# Tuning an antibody against a LysM domain protein

The target was a LysM peptidoglycan-binding domain-containing protein from Oscillospiraceae.

Target sequence: MVTYPEKLTSGYYRVRKAWKDSKSQVGAYRVLANAKAAADKNPGTHVFTNDGVAIYPVDDATDSGTADYRIHTVVKGDTLWDIAALYLGKGSRYPEIKTLNGLKSNVIYSGWKLKIPN

Starting antibody Fv, with heavy (HC) and light (LC) chains each numbered sequentially: VH: QVQLQQSGAELVRPGASVTLSCKASGYTFNIYAMHWVKQTPVHGLEWIGTINLVYGNAAYNQKFKGKAILTAGKSSSTAYMELRSLTSEDSAVYYCTGGIGVLIYWGQGTLVTVSA VL: DVVMTQTPLSLPVSLGDQASISCRSSQSLLDDFGDTRLHWYLQKPGQSPNLLIYKASNRFSGVPDRFSGSGSGTDFTLKISRVEAEDLGVYFCSQSLELPSTFGGGTKLEIK

A model of the two together, with the target as the first chain:
């Protein structure tokens, strides 16, 4: 499952046909649900993060949270590799973090609360 | 401005142990991992290991397992390194450094001299 | 461990010269995310190392544009377009792809 902030404190979720095609932009929304609704009404569009990553439409899984995990708040410059190296001892264990958080992509965003397996 | 302040120079005898400290201060949102680096003229820079300041788990260079013990202070702003069973080979400048993957912040270094 | 090899070990220059320092790794430093985990540090006399270039080619904040990094895979170069007195010291490359992190042996940039 890929988890994104429901409401941005800065920046926008943008709805476009392609990131480089700014003329196709249907709208910009601080609330993720509103961006998704706009994409649903406009065939061929996607919801993009502030960094230009297409995040919707997607197949999402629900949060699998358990009491047996740690929480890491993503900061600027983090990668899943570095987080896995620090918390799990090997960067190559980053797939375990992806599985626990339902992530389909290696991209993570500042401010995210990632569950880290014990 | 982030600063890493290391403990002062140590003059110690062979066979003893010493504990070095490193305290992070200033505006730091990204210091949750602290690394230690040894510098000698012969071997240059050698990464000793890293400590997670929040959870206290450490990872070590195999060459330093049993020699160095990394711990975190309770405040998550201080890291410690114990060097055990000192020999002349342990005489070096030891740096603490902060960063994720990239070593952005460096302490001023602590000189350890092991002398009979 | 990933072995980092720097050349030359000593690089005498005149002020205003271009300088070029080579670093080679024993394996590719490209990670699964498309980042090249090669970094450059300068240790000026009497100081701690300071970050210059991260991920092969990105200048760290406050680093003058006369410094540039290039390369990919296993071969990397740091260039200084016009050497100034403040650039003198020992340059280290390092890798952060695999633990233990490892450093090159250093290149001393000094006045001829």

Nothing here was measured in an experiment: the structures and binding effects are all computational predictions.

## Step 1: HC Ile100 and LC Arg37

The first variant had valine in place of HC Ile100 and serine in place of LC Arg37. The isoleucine had touched target Asp82, while the arginine salt-bridged that aspartate and lay against target Trp81.

These mutations left the antibody a far weaker predicted binder, with no reliable placement on the target. Losing the salt bridge plausibly hurt, though the mutations were not separated.

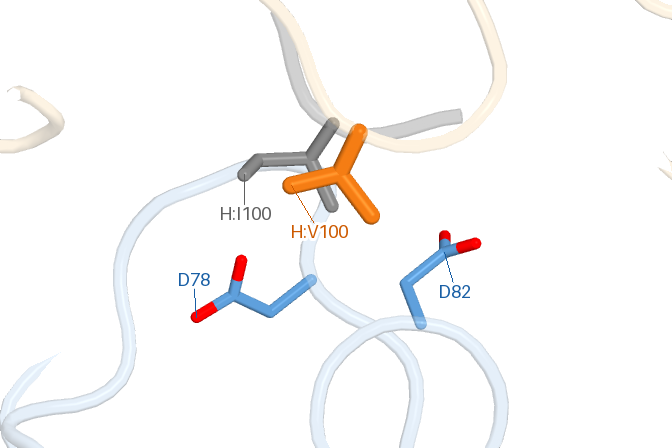
Valine (orange) in place of HC Ile100 (gray), overlaid on the earlier pose near target Asp78 and Asp82 (blue). Here and below, any dashes link polar atoms that lie close in one sampled model; the text goes by what most predictions agree on, which may be fewer bonds.

## Step 2: LC Asp32

LC Asp32 touched target Trp81 and hydrogen-bonded to target Tyr94. When it came to glutamate in its place, predicted binding got worse. The pose was uncertain, but with the charge unchanged, the extra length may have fitted poorly.

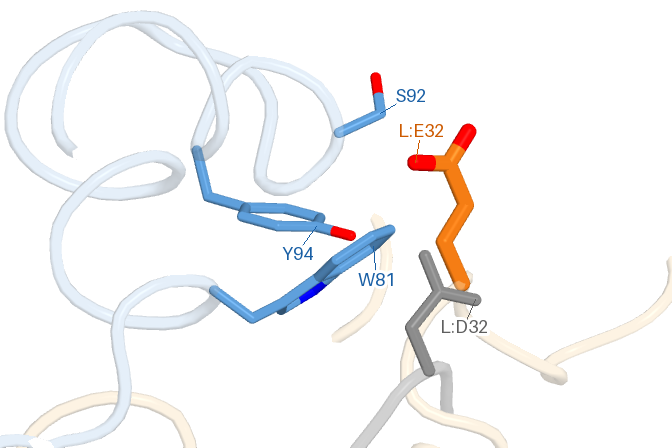
Glutamate in place of LC Asp32, near target Trp81 and Tyr94.

## Step 3: HC Gly101 and LC Leu97

Next came serine in place of HC Gly101, which grazed target Asp82, and phenylalanine in place of LC Leu97, which met target Trp81 through packing and a backbone hydrogen bond.

This variant was predicted to bind more strongly than the starting antibody and became the working design. The serine hydrogen-bonded to Asp82, and the phenylalanine rested against Trp81. Either the new hydroxyl or the aromatic pairing could have helped.

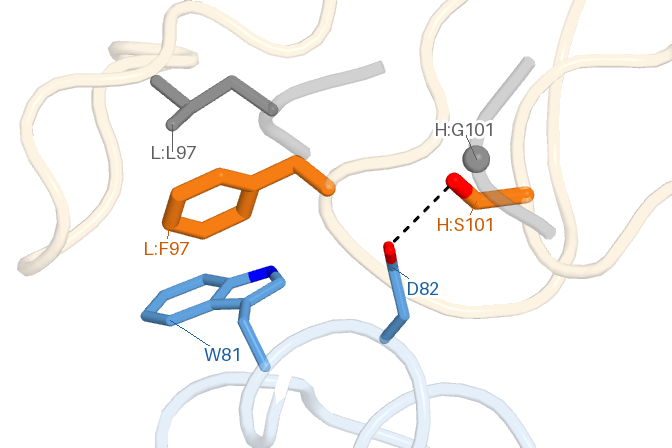
Serine at HC 101 and phenylalanine at LC 97, with target Trp81 and Asp82.

## Step 4: HC Ile100

Arginine went in place of HC Ile100, which touched target Asp82. All told, the variant bound about the same in the prediction and was not kept. The arginine salt-bridged target Asp78 and hydrogen-bonded to the backbone of target Lys76, gains perhaps offset by the cost of confining a flexible, charged side chain.

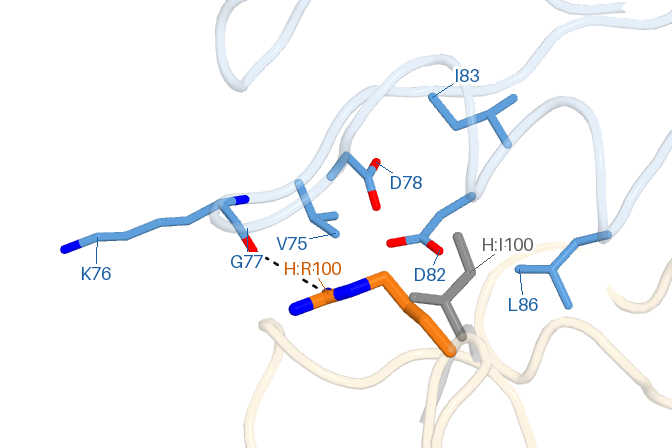
Arginine in place of HC Ile100, near target Lys76, Asp78 and Asp82.

## Step 5: HC Ala33 and LC Asp31

This step put glycine in place of HC Ala33 and serine in place of LC Asp31, which touched target Leu86 and Trp81, respectively. The pair left the antibody a weaker predicted binder. No dependable pose emerged, so lost packing from the smaller residues was only a guess.

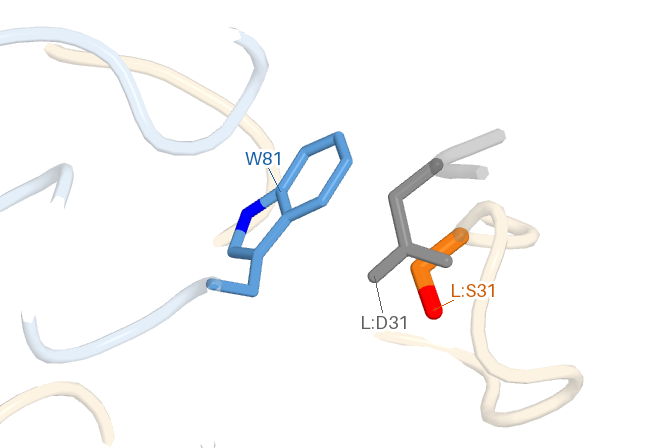
Serine in place of LC Asp31, beside target Trp81.

## Step 6: HC Tyr32

HC Tyr32 lay against target His72, Val75, Asp78 and Leu86, hydrogen-bonding to the aspartate. With leucine in its place, modelled binding got worse. Only the Val75 contact survived, suggesting that this position needed more reach or a polar tip.

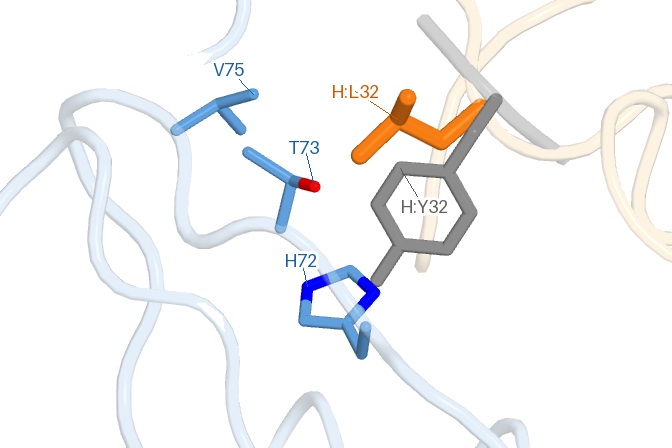
Leucine in place of HC Tyr32, near target His72 and Val75, with the old binder overlaid on the new pose.

## Step 7: HC Ala33 and LC Asp31

Isoleucine was evaluated in place of HC Ala33, with tyrosine in place of LC Asp31. The original residues touched target Leu86 and Trp81, respectively.

This variant was predicted to bind far more weakly than the working design and could not be placed with confidence. Either bulky replacement may have crowded the interface.

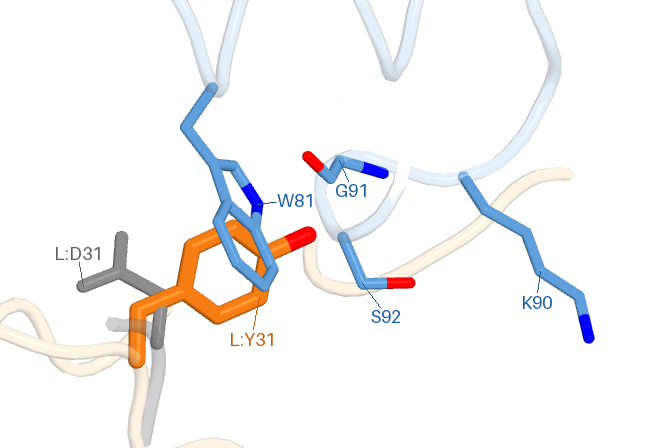
Tyrosine in place of LC Asp31, overlaid on the earlier pose near target Trp81 and Lys90.

## Step 8: LC Leu99

Tyrosine went in place of LC Leu99, which touched target Gly89 and shared a backbone hydrogen bond with it. Overall, the variant was predicted to bind more strongly, and it was carried forward.

The tyrosine covered target Ala85 as well as Gly89, and HC Asn52 gained contact with target Leu86 and Tyr87. Small target residues probably left room for a broad ring.

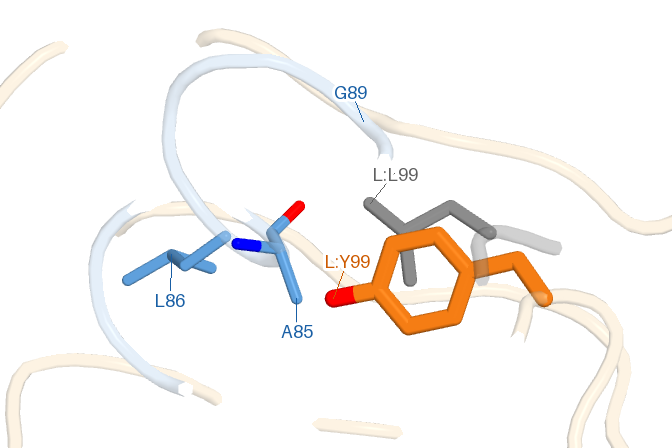
Tyrosine in place of LC Leu99, near target Ala85, Leu86 and Gly89.

## Step 9: HC Tyr32 and LC Phe33

This step put arginine in place of HC Tyr32 and leucine in place of LC Phe33. The tyrosine had touched target His72, Val75 and Leu86 and hydrogen-bonded to Asp78. The phenylalanine had nestled among target Leu80, Trp81, Tyr94 and Asn106.

The mutations made the antibody a stronger predicted binder, and both were kept. Arginine hydrogen-bonded to His72 and salt-bridged Asp78, while leucine retained the phenylalanine's partners. Better charge pairing, an easier fit or both apparently outweighed losses such as LC Asp32's hydrogen bond to target Tyr94.

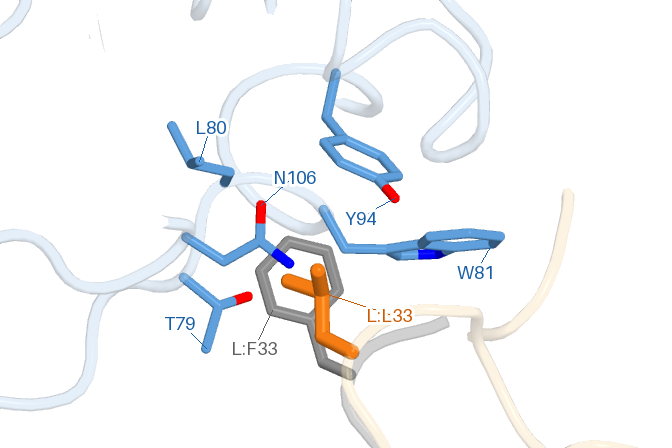
Leucine in place of LC Phe33, among target Leu80, Trp81, Tyr94 and Asn106.

## Step 10: HC Val54

HC Val54 had no consistent contact with the target. With lysine in its place, predicted binding got better, and the mutation joined the working design.

The lysine salt-bridged target Asp63 and hydrogen-bonded to the backbones of Asp63 and Ile71. HC Tyr55 also bonded to the Asp63 backbone. A long, positive side chain seemed to recruit an acidic loop beyond valine's reach.

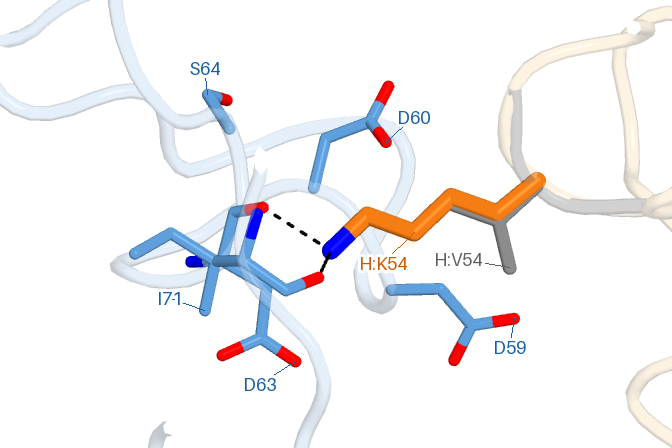
Lysine in place of HC Val54, near target Asp63 and Ile71, with the old binder overlaid on the new pose.

## Step 11: HC Ile100 and LC Leu33

Arginine in place of HC Ile100 was paired with phenylalanine in place of LC Leu33. The isoleucine now touched target Asp82, Ile83 and Leu86, and the leucine touched target Leu80, Trp81, Tyr94 and Asn106.

This variant was expected to bind far more weakly than the working design. Phenylalanine added target Thr79, but arginine held only the target's Lys76 backbone. HC Ala33 lost its packing and HC Lys54 its bonds to the target backbone, suggesting a wider disturbance.

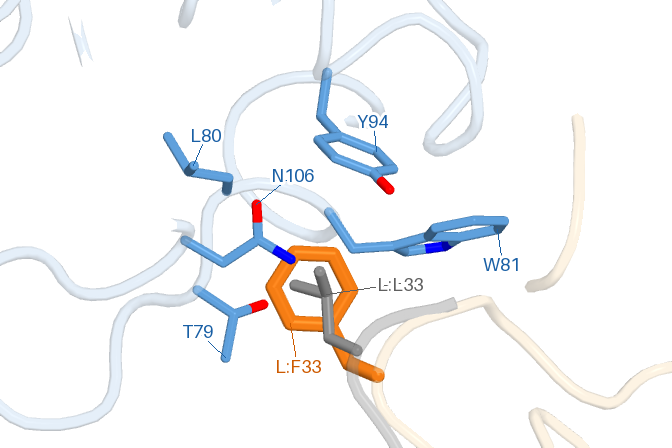
Phenylalanine in place of LC Leu33, near target Thr79, Trp81 and Tyr94.

## Step 12: LC Asp31 and Leu33

Asparagine went in place of LC Asp31, beside target Trp81, and phenylalanine in place of LC Leu33, in the target's Trp81 and Tyr94 patch. All told, the variant bound far more weakly in the prediction.

Both positions kept their partners, but the HC lost contacts with target Leu86 and Asp63. A change in the LC may have altered how the HC sat.

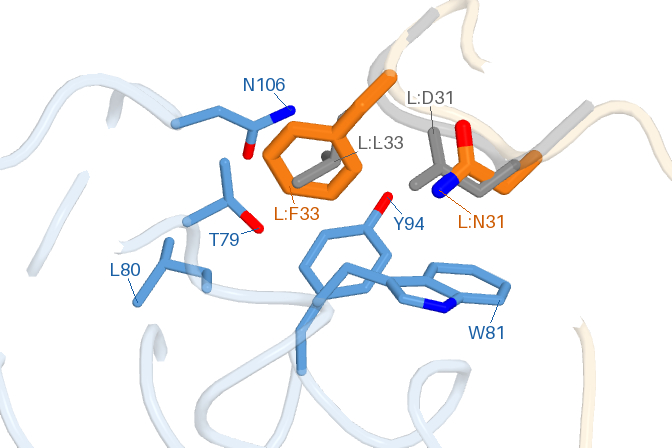
Asparagine at LC 31 and phenylalanine at LC 33, near target Trp81 and Tyr94.

## Step 13: LC Asp31

On its own, asparagine in place of LC Asp31, which touched target Trp81, left the antibody about as good a predicted binder. It was not adopted. The Trp81 contact persisted, although LC Leu33 and Arg37 lost some contacts, so the negative charge appeared dispensable.

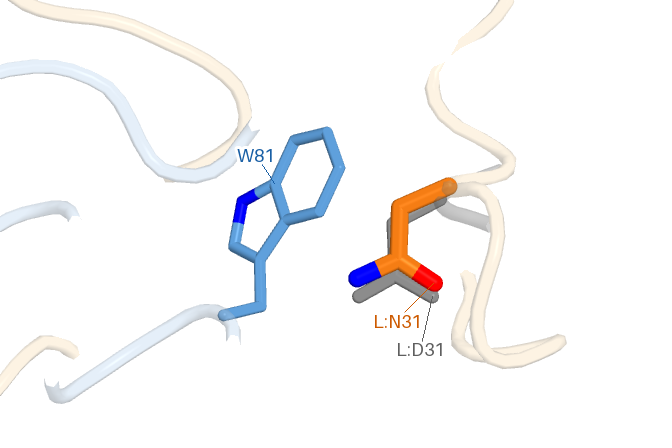
Asparagine in place of LC Asp31, beside target Trp81.

## Step 14: HC Ala33 and LC Leu33

HC Ala33 touched target Leu86, and LC Leu33 occupied the patch around target Trp81. With glycine in place of the alanine and phenylalanine in place of the leucine, computed binding got much worse.

Phenylalanine kept the same neighbours, but glycine only brushed Leu86. The pose shifted, and HC Ile100 left target Asp82 and Ile83 for Val75. Either mutation could have unsettled the fit.

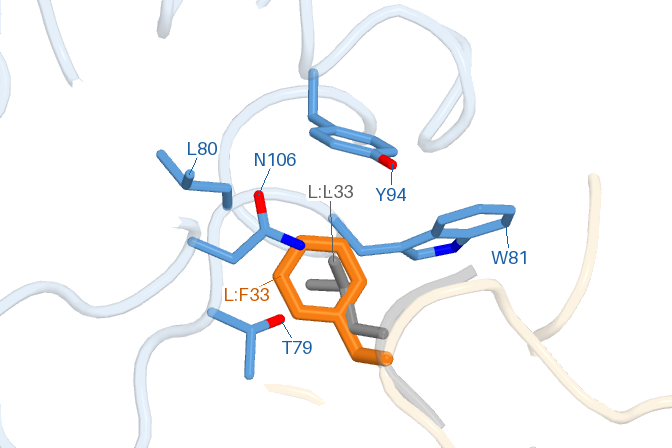
Phenylalanine in place of LC Leu33, near target Leu80, Trp81 and Tyr94.

## Step 15: HC Ile100

Arginine alone was evaluated again in place of HC Ile100, which lay against target Asp82, Ile83 and Leu86. This variant was predicted to bind more weakly than the working design.

Arginine again reached target Lys76 and Asp78, but gave up Ile83 and Leu86, and other contacts slipped. Isoleucine had lacked those hydrophobic partners in step 4, which may explain why the swap was neutral then.

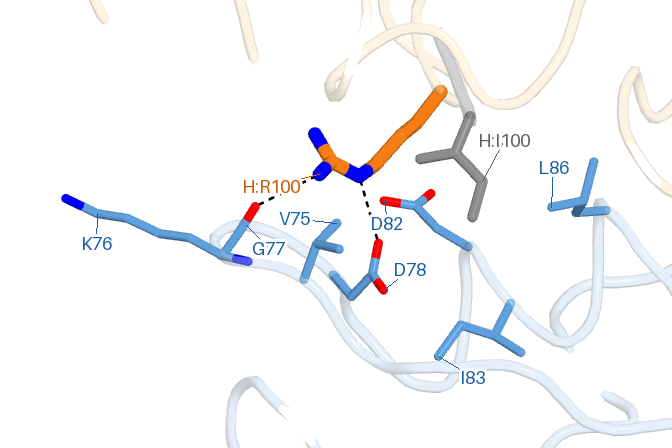
Arginine in place of HC Ile100, near target Asp78, Ile83 and Leu86.

## Step 16: HC Ile100 and LC Asp31

This step combined arginine in place of HC Ile100, which touched target Asp82, Ile83 and Leu86, with asparagine in place of LC Asp31, which touched target Trp81. On balance, the variant was predicted to bind more weakly.

Asparagine kept its contact, while arginine turned to target Lys76 and Gly77. The single mutations pointed to arginine as the likelier cause.

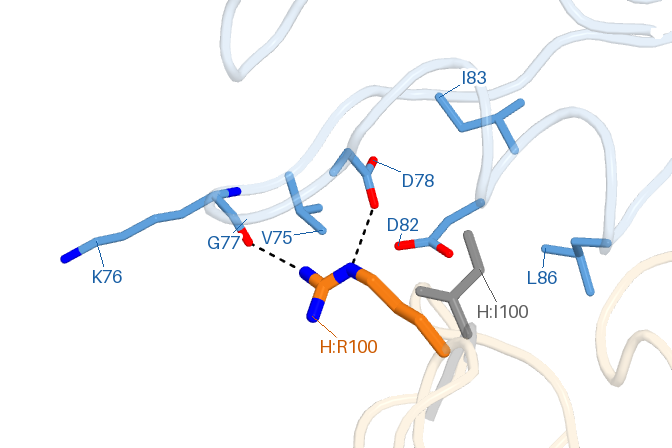
Arginine in place of HC Ile100, near target Lys76, Gly77 and Asp82.

## Step 17: LC Leu33

Phenylalanine alone went in place of LC Leu33, which touched target Leu80, Trp81, Tyr94 and Asn106. It left the antibody a far weaker predicted binder.

Those contacts remained, and LC Asp32 regained its bond to target Tyr94. However, HC Ala33 lost target Leu86, and HC Lys54 and Tyr55 lost the target's Asp63 backbone. The larger ring probably fitted locally at the expense of the HC's position.

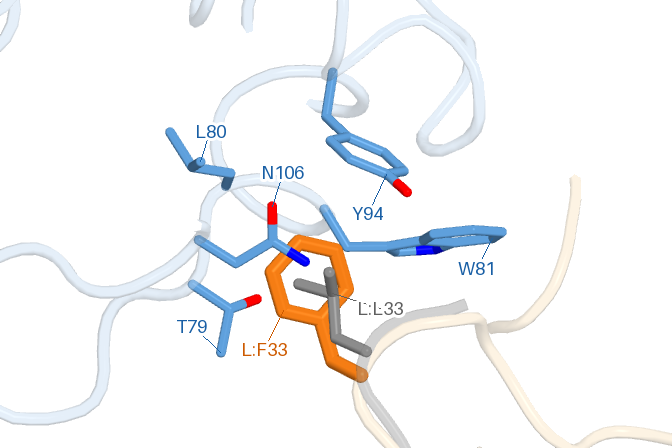
Phenylalanine in place of LC Leu33, among target Leu80, Trp81, Tyr94 and Asn106.

## What this target wants

The best design came from step 10 and was predicted to bind far better than the start. It carried HC Arg32, Lys54 and Ser101, with LC Leu33, Phe97 and Tyr99.

Final sequence: VH: QVQLQQSGAELVRPGASVTLSCKASGYTFNIRAMHWVKQTPVHGLEWIGTINLKYGNAAYNQKFKGKAILTAGKSSSTAYMELRSLTSEDSAVYYCTGGISVLIYWGQGTLVTVSA VL: DVVMTQTPLSLPVSLGDQASISCRSSQSLLDDLGDTRLHWYLQKPGQSPNLLIYKASNRFSGVPDRFSGSGSGTDFTLKISRVEAEDLGVYFCSQSFEYPSTFGGGTKLEIK

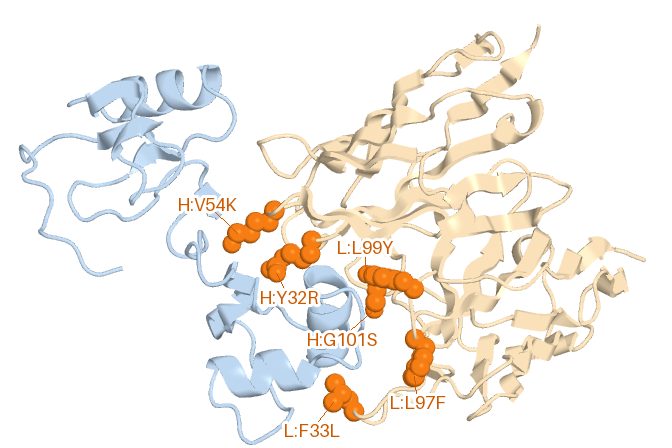
The final complex, with the target pale blue, the binder pale orange and mutated side chains as orange spheres.

The predictions favored close packing around target Trp81, supplied by LC Asp31, Asp32, Leu33, Arg37 and Phe97. Along the same helix, they favored hydrophobic HC Ile100 and small HC Ala33 against target Leu86, and aromatic LC Tyr99 over target Ala85.

They also favored positive charges and hydrogen-bond donors facing polar sites: HC Lys54 at target Asp63, LC Arg37 and HC Ser101 at target Asp82, and HC Arg32 at target His72. Among the adopted mutations, only HC Lys54, LC Tyr99 and LC Leu33 had support from single changes.

The predictions argued against extra bulk at LC 32 or 33, leucine at HC 32, and trading HC Ile100's hydrophobic packing for a salt bridge. Variants that resized HC Ala33 or removed LC Arg37 also fared poorly, though always alongside another mutation. Above all, they favored side chains that let both chains stay seated together.